# Fitting a minibinder to an ArsR family regulator

A histidine stands at the edge of a hydrophobic patch on our target, a bacterial transcriptional regulator of the ArsR family. Its ring can both pack against nonpolar side chains and form hydrogen bonds.

The target sequence: MSVTPLDSCQVTAVHPEKVALTRERIPDEREAGRLAGLFKLLGDPRRARALYALLEAGELCVCDLAASVDVAEASVSQVLRVLRTAGVVESRREGRMVYYRLADGHVRMLLDVSREHARHEGQG

The starting binder, 66 residues long: GNDEDEDLYLSPEARRAFRKALLRTMLAIARFYYNDAKNSGDPDERYLEKLEAFMASLRAEIRALS

A model of the two together, with the target as the first chain:
Amino acid sequence: MSVTPLDSCQVTAVHPEKVALTRERIPDEREAGRLAGLFKLLGDPRRARALYALLEAGELCVCDLAASVDVAEASVSQVLRVLRTAGVVESRREGRMVYYRLADGHVRMLLDVSREHARHEGQG
Amino acid sequence: GNDEDEDLYLSPEARRAFRKALLRTMLAIARFYYNDAKNSGDPDERYLEKLEAFMASLRAEIRALS
Repeated sequence: MSVTPLDSCQVTAVHPEKVALTRERIPDEREAGRLAGLFKLLGDPRRARALYALLEAGELCVCDLAASVDVAEASVSQVLRVLRTAGVVESRREGRMVYYRLADGHVRMLLDVSREHARHEGQG
Repeated sequence: GNDEDEDLYLSPEARRAFRKALLRTMLAIARFYYNDAKNSGDPDERYLEKLEAFMASLRAEIRALS
């Protein structure tokens, strides 16, 4: 008995060469997991406010950052640890204080152009 | 604490992979902003030039890591 095609789930592929090329070019599951983690980090308004606070101030310790964005220090400390691992922020020690800053010019430029983009959409 | 070693458990290869992923994410976002701004009814030429320079810088860094 032949299988009657009713929709795309009953065929292997409509465009087999396009599917093969796509499979070759997309991130594998491990890389996709890292990218998803970065998107989740950046997709939280409180985390976004923390990043823009660092952009404006240059650098801040955990308590001043928490005060700047009105969020508990424990929450900010956890976010900064993950952002540091992802290469979005870096830290330095000065005496007993640890200060955080954006990791480099690419991160700073991303935040700048993103805010500028948001202003253009708001001017509809 | 006494088990903080796990907080620094990223190999140089993993750090490089994260760096490349971050740069590619930024490039994708910048390309989106560029296309959106370019196709607007009143394109901001200074903003488009800023985005072009940013994308060029990102591509150069990605090539250096490849």

The binder meets this patch with its second and third helices. Every structure and every effect on binding here is computed, not measured. Each step mutates the parent sequence, meaning the best binder so far, and only improvements are carried forward.

## The hydrophobic patch and its rim

Q: Do leucine in place of Phe54 and glutamate in place of Leu58 reduce the binder's affinity?

A: Yes, predicted affinity falls sharply. Both original residues, on helix 3, touch the target's His106, and Phe54 also covers its Met109, Leu110 and Val113. The mutant cannot be placed reliably on the target. Lost bulk, added charge or both could be responsible.

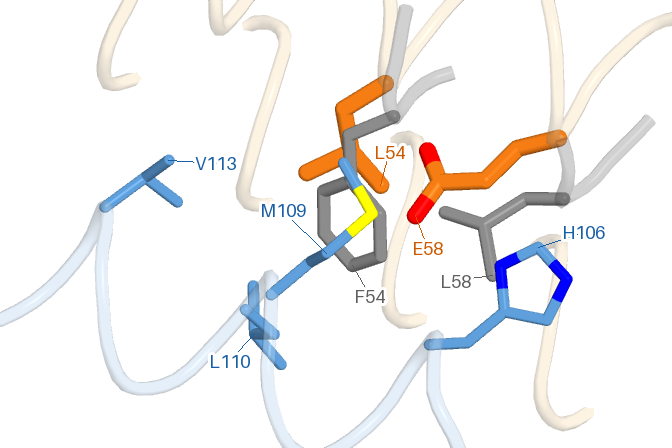
Leucine for Phe54 and glutamate for Leu58, with old side chains gray, new ones orange, and target His106, Met109, Leu110 and Val113 blue. The close-ups each come from a single predicted structure, whose polar contacts are dashed; only those that persist from model to model count as bonds in the text.

Q: Would histidine in place of Phe18 and phenylalanine in place of Met26 hurt how the binder sticks?

A: No, they are predicted to help, and both enter the parent sequence. On helix 2, position 18 leaves the target's Arg34 for its Ala86, hydrogen-bonding to the backbone. Phe26 keeps methionine's contacts with target His106 and Val107 and adds Leu110. Either mutation could supply the gain.

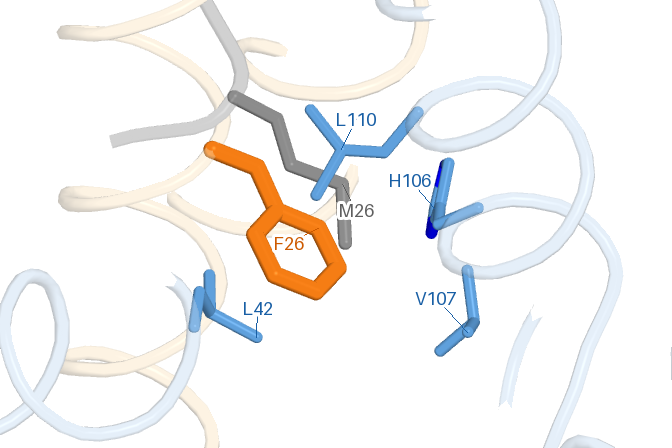
Phenylalanine for Met26, with target Leu42, His106, Val107 and Leu110.

Q: Does glutamate in place of Ala21 weaken binding?

A: No, modelled binding looks unaffected. Alanine, on helix 2, only grazes the target, whereas glutamate forms a salt bridge with its Arg34. Competition from water may leave that bridge worth little.

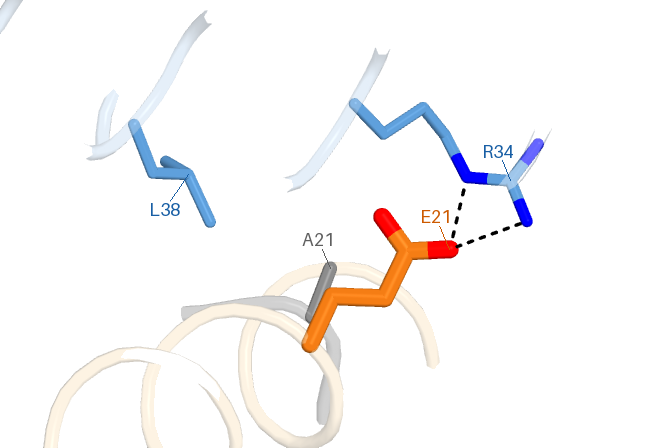
Glutamate for Ala21, with target Arg34 and Leu38.

Q: Does leucine in place of Phe26 make the association less stable?

A: Yes, it is computed to be far less stable. Leucine still meets target His106 and Leu110 but misses Val107, and the binder's Leu22 loses target Val88. Apparently being hydrophobic is not enough here: reach and shape matter.

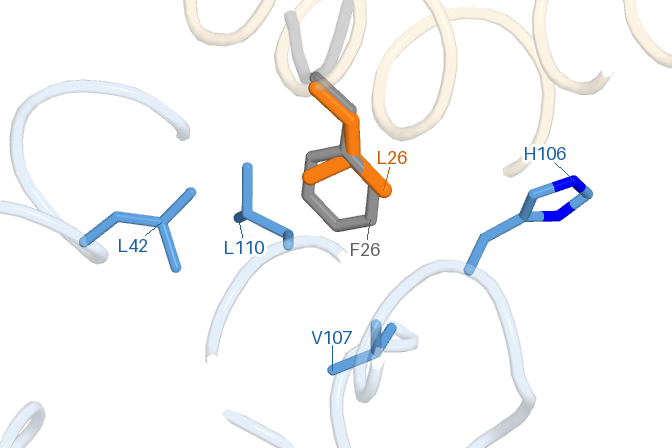
Leucine for Phe26, with target Leu42, His106, Val107 and Leu110.

## The loop and the polar edges

Q: Tighter or looser binding with glutamate in place of Asp44?

A: Neither, really, by prediction. This loop residue sits near the target's Glu116, and lengthening it leaves the two negative charges side by side.

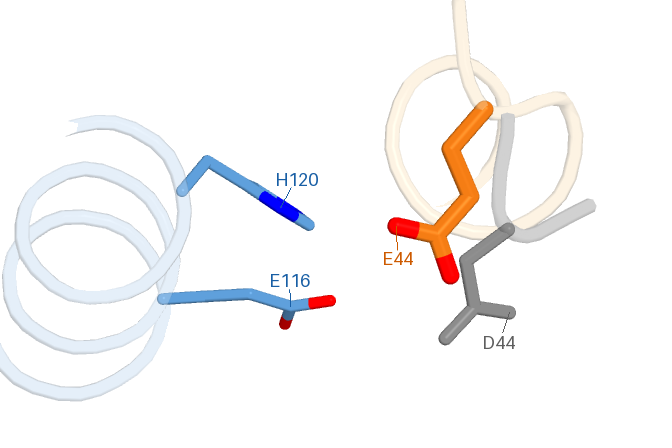
Glutamate for Asp44, with target Glu116 and His120.

Q: Do glutamine in place of Ser40 and histidine in place of Ser57 reduce affinity?

A: Yes, computed affinity drops. Loop position 40, previously without a steady partner, now brushes target His120. On helix 3, position 57 trades a hydrogen bond to target His106 for simple packing. That trade may be the cost, though it is not tested alone.

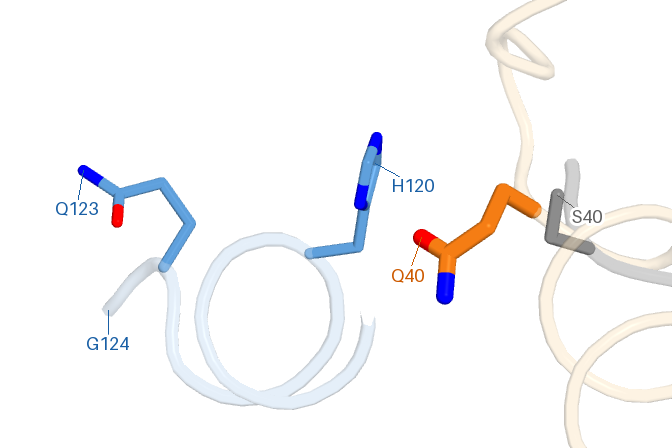
Glutamine for Ser40, with target His120, Gln123 and Gly124.

Q: Would proline in place of Arg19 hurt the binder's hold?

A: Yes, it's predicted to hurt. The salt bridge to target Asp104 disappears and the binder shifts. Proline lacks the backbone hydrogen that helices rely on, so it may also distort helix 2.

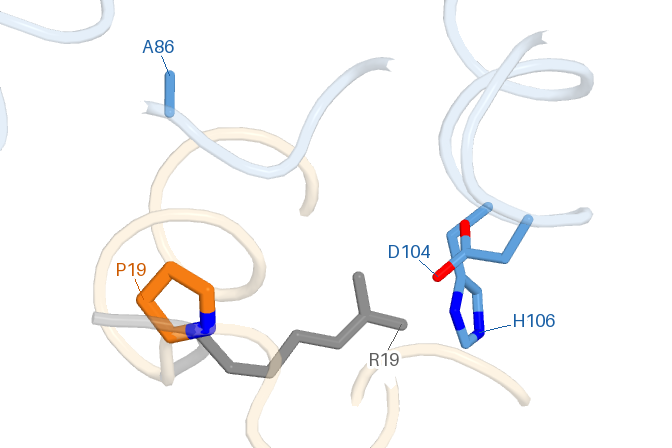
Proline for Arg19, with target Ala86, Asp104 and His106.

## The aromatic side chains

Q: Do leucine in place of Gly41 and serine in place of Phe54 weaken binding?

A: Yes, severely, in the prediction. Gly41, in the loop, has no lasting contact to lose, while serine is too small to cover the target's His106, Met109, Leu110 and Val113. Again no reliable complex emerges. Suspicion falls on losing Phe54, though both of its replacements come with a second mutation.

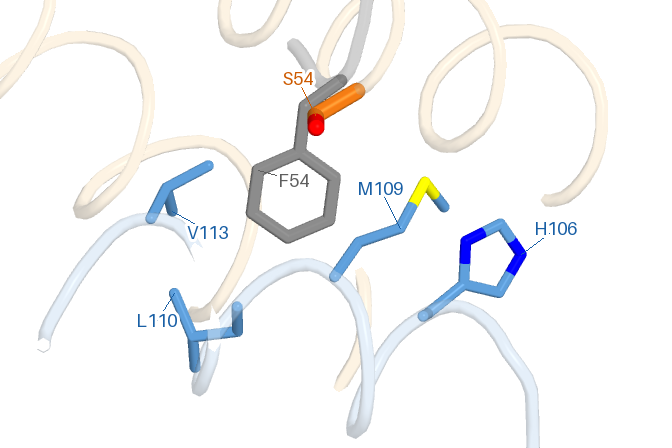
Serine for Phe54, with target His106, Met109, Leu110 and Val113.

Q: Does glutamine in place of Tyr33 destabilize the association?

A: Yes, modelled stability falls a long way. Glutamine preserves this helix 2 position's hydrogen bond to target Ser114 and its contact with His117, but loses Val113. The ring's packing seems to provide what the hydrogen bond alone cannot.

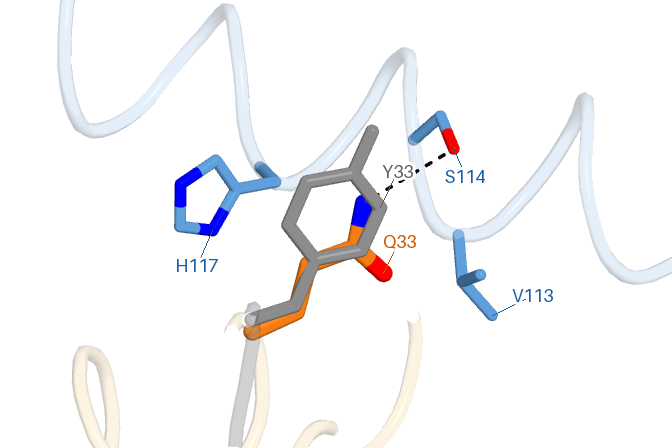
Glutamine for Tyr33, with target Val113, Ser114 and His117.

Q: Tighter or looser with glutamine in place of Phe26 and threonine in place of Asp44?

A: Looser, as computed. Position 26 again loses target Val107, which plausibly outweighs removing a negative charge near target Glu116. The contacts do not explain why this pair costs less than leucine alone at 26.

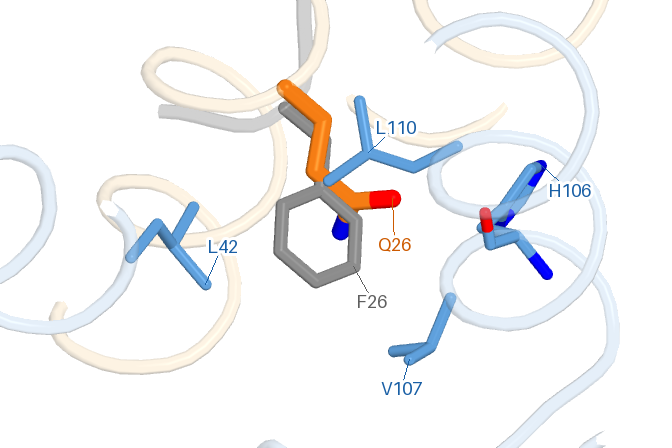
Glutamine for Phe26, with target Leu42, His106, Val107 and Leu110.

## Along helices 1 and 2

Q: Does tyrosine in place of Leu22 reduce affinity?

A: Yes, predicted affinity declines. Leucine rests against target Leu38 and Val88. Tyrosine keeps Val88 and hydrogen-bonds to the target's Gly87 backbone but gives up Leu38, suggesting that a compact nonpolar side chain fits better.

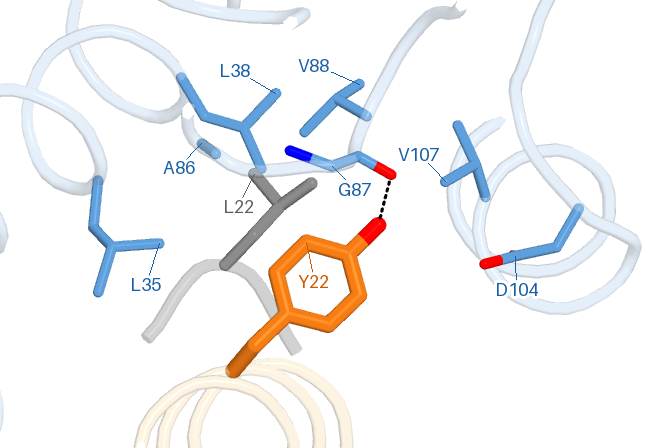
Tyrosine for Leu22, with target residues including Leu38, Gly87 and Val88.

Q: Would glutamate in place of Arg24 and valine in place of Asp42 hurt binding?

A: No, little effect is expected. In the parent sequence, Arg24 lies near the target's Arg34, while glutamate lies near its Glu31, so one like-charge pairing replaces another. Loop position 42 has no steady partner either way.

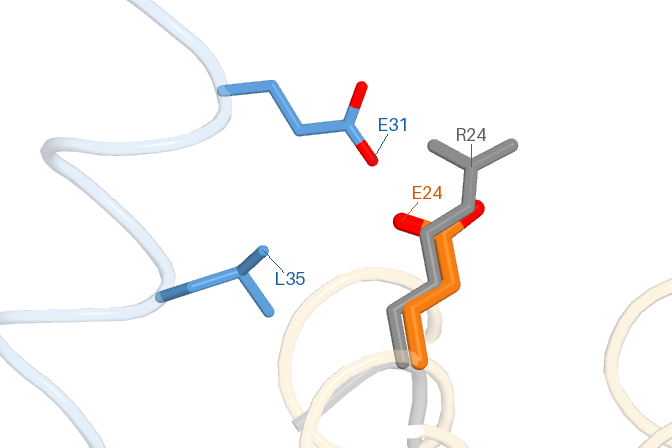
Glutamate for Arg24, with target Glu31 and Leu35.

Q: Do phenylalanine in place of Leu22 and threonine in place of Phe26 weaken binding?

A: Yes, modelled binding is much weaker. Position 22 exchanges target Leu38 for Val107, while Thr26 retains only target Leu110. A ring at 22 apparently cannot stand in for the ring at 26, although both mutations may contribute.

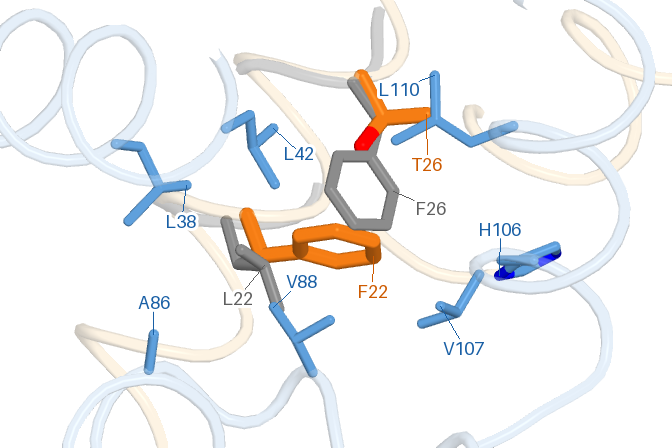
Phenylalanine for Leu22 and threonine for Phe26, with target residues including Leu38, Val107 and Leu110.

Q: Do isoleucine in place of Glu4 and asparagine in place of His18 make the association less stable?

A: No, predicted stability is about the same. Position 4, on helix 1, lets go of target Arg84. Position 18 loses its hydrogen bond to target Ala86 and merely skims Arg34. This tolerance hints that Phe26 supplies the earlier gain, without proving it.

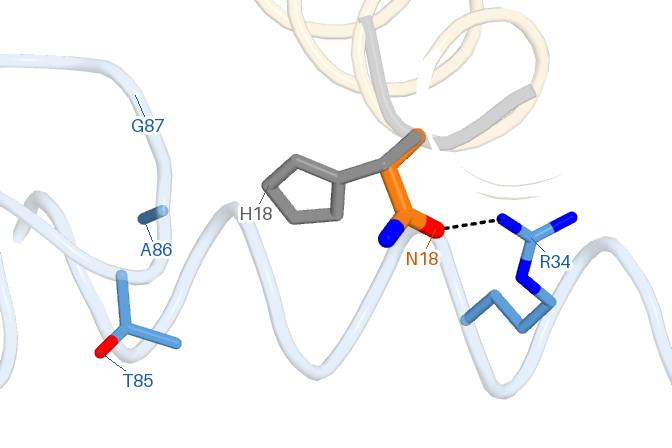
Asparagine for His18, with target Arg34, Thr85, Ala86 and Gly87.

Q: Tighter or looser with aspartate in place of Glu4 and phenylalanine in place of Asp42?

A: Neither, by prediction. Contact between position 4 and target Arg84 again seems dispensable, and the new ring in the loop finds nothing on the target to settle against.

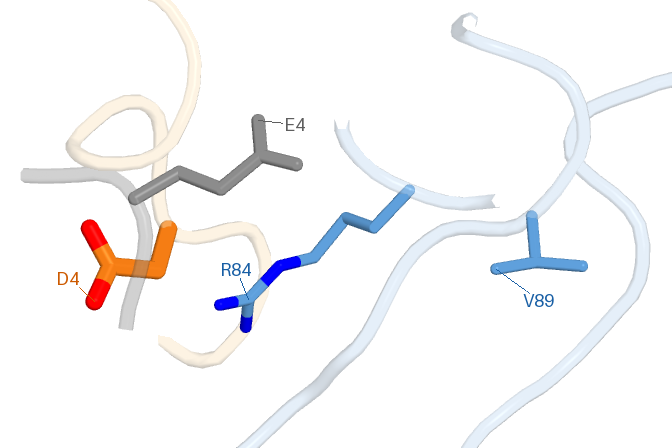
Aspartate for Glu4, with target Arg84 and Val89.

Q: Does valine in place of Thr25 reduce affinity?

A: No, it raises predicted affinity and joins the parent sequence. Valine keeps threonine's contacts with target Leu38 and Phe39 and adds Leu35. It has nearly the same shape, with a methyl replacing the hydroxyl, which probably suits these oily neighbours better.

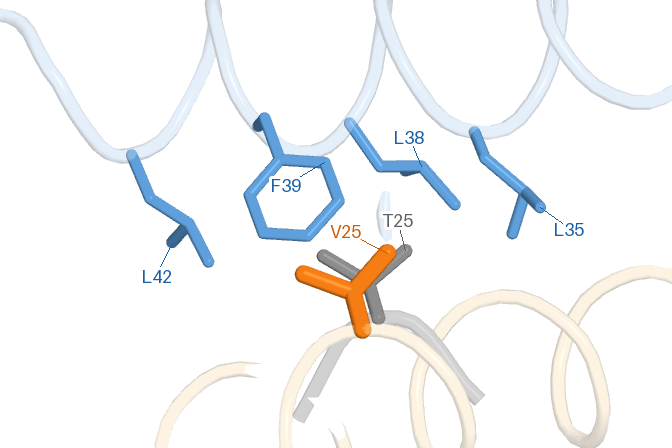
Valine for Thr25, with target Leu35, Leu38, Phe39 and Leu42.

## The flanks of the interface

Q: Would phenylalanine in place of Glu6 hurt how the binder sticks?

A: No, no real effect is predicted. Neither side chain engages the target from this spot on helix 1. Elsewhere, the binder's Asp36 goes from hydrogen-bonding with target His117 to simply touching it.

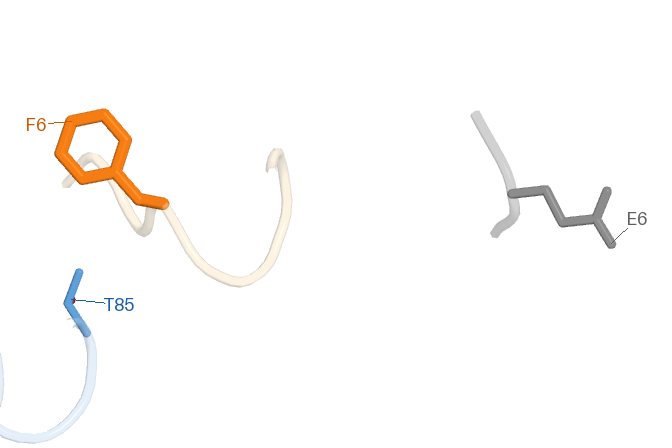
Phenylalanine for Glu6, with target Thr85 and the old binder overlaid on the new pose.

Q: Does phenylalanine in place of Tyr47 weaken binding?

A: No, computed binding looks unaffected. This helix 3 ring still lies against target Val113, Glu116, His117 and His120. Its hydrogen bond to the Val113 backbone is lost; that bond may be minor, or offset by a new one between binder Asp44 and target His120.

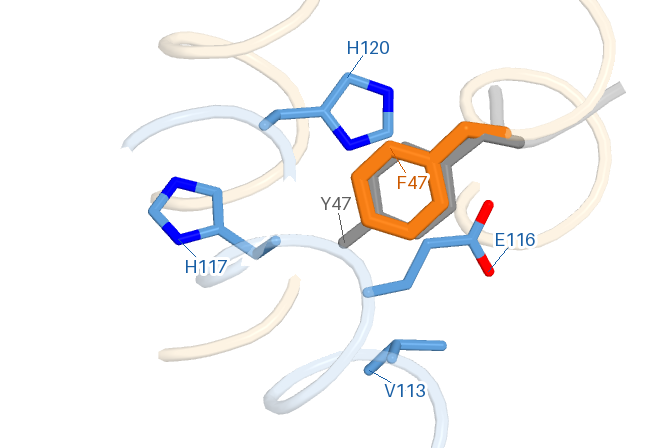
Phenylalanine for Tyr47, with target Val113, Glu116, His117 and His120.

Q: Does lysine in place of Arg19 destabilize the association?

A: No, modelled stability holds. Lysine keeps the salt bridge to target Asp104, so either positive side chain seems to serve. The binder's Glu61 loses a hydrogen bond to target His106 without evident cost.

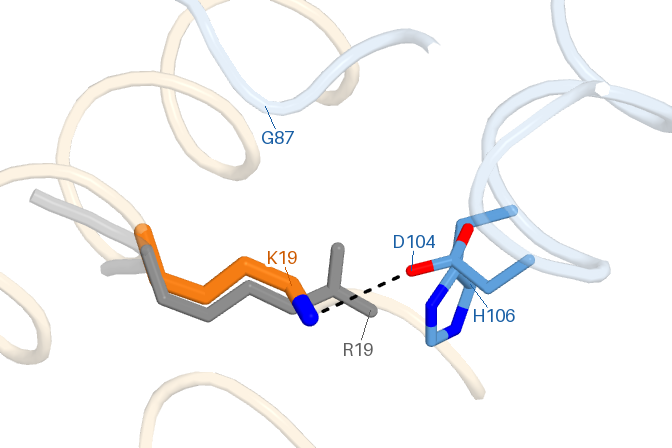
Lysine for Arg19, with target Gly87, Asp104 and His106.

## The whole interface

The best design carries His18, Val25 and Phe26, and is predicted to bind far better than the starting binder.

Its sequence: GNDEDEDLYLSPEARRAHRKALLRVFLAIARFYYNDAKNSGDPDERYLEKLEAFMASLRAEIRALS

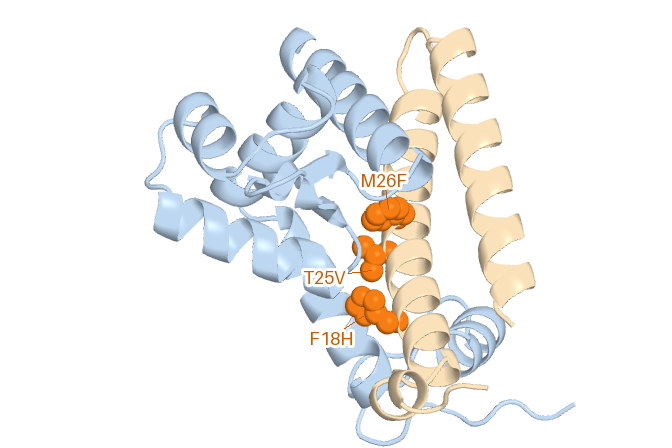
The final complex, target pale blue and binder pale orange, with side chains that differ from the start as orange spheres.

What does this target want? The predictions favor a closely fitted nonpolar face on the binder: leucine at 22 by target Val88, valine at 25 against target Leu35, Leu38 and Phe39, and phenylalanine at 26 reaching target Leu42, His106, Val107 and Leu110. Around the target's Val113, they favor keeping the binder's Tyr33 and probably Phe54, with either tyrosine or phenylalanine at 47.

At the edges, they favor a positive side chain at binder position 19 facing target Asp104 and, more tentatively, serine at 57. They argue against shrinking the rings at 26, 33 and 54, putting a ring at 22 or proline at 19, and possibly adding charge at 58. The mutations tried on helix 1 and the loop bring no predicted gain.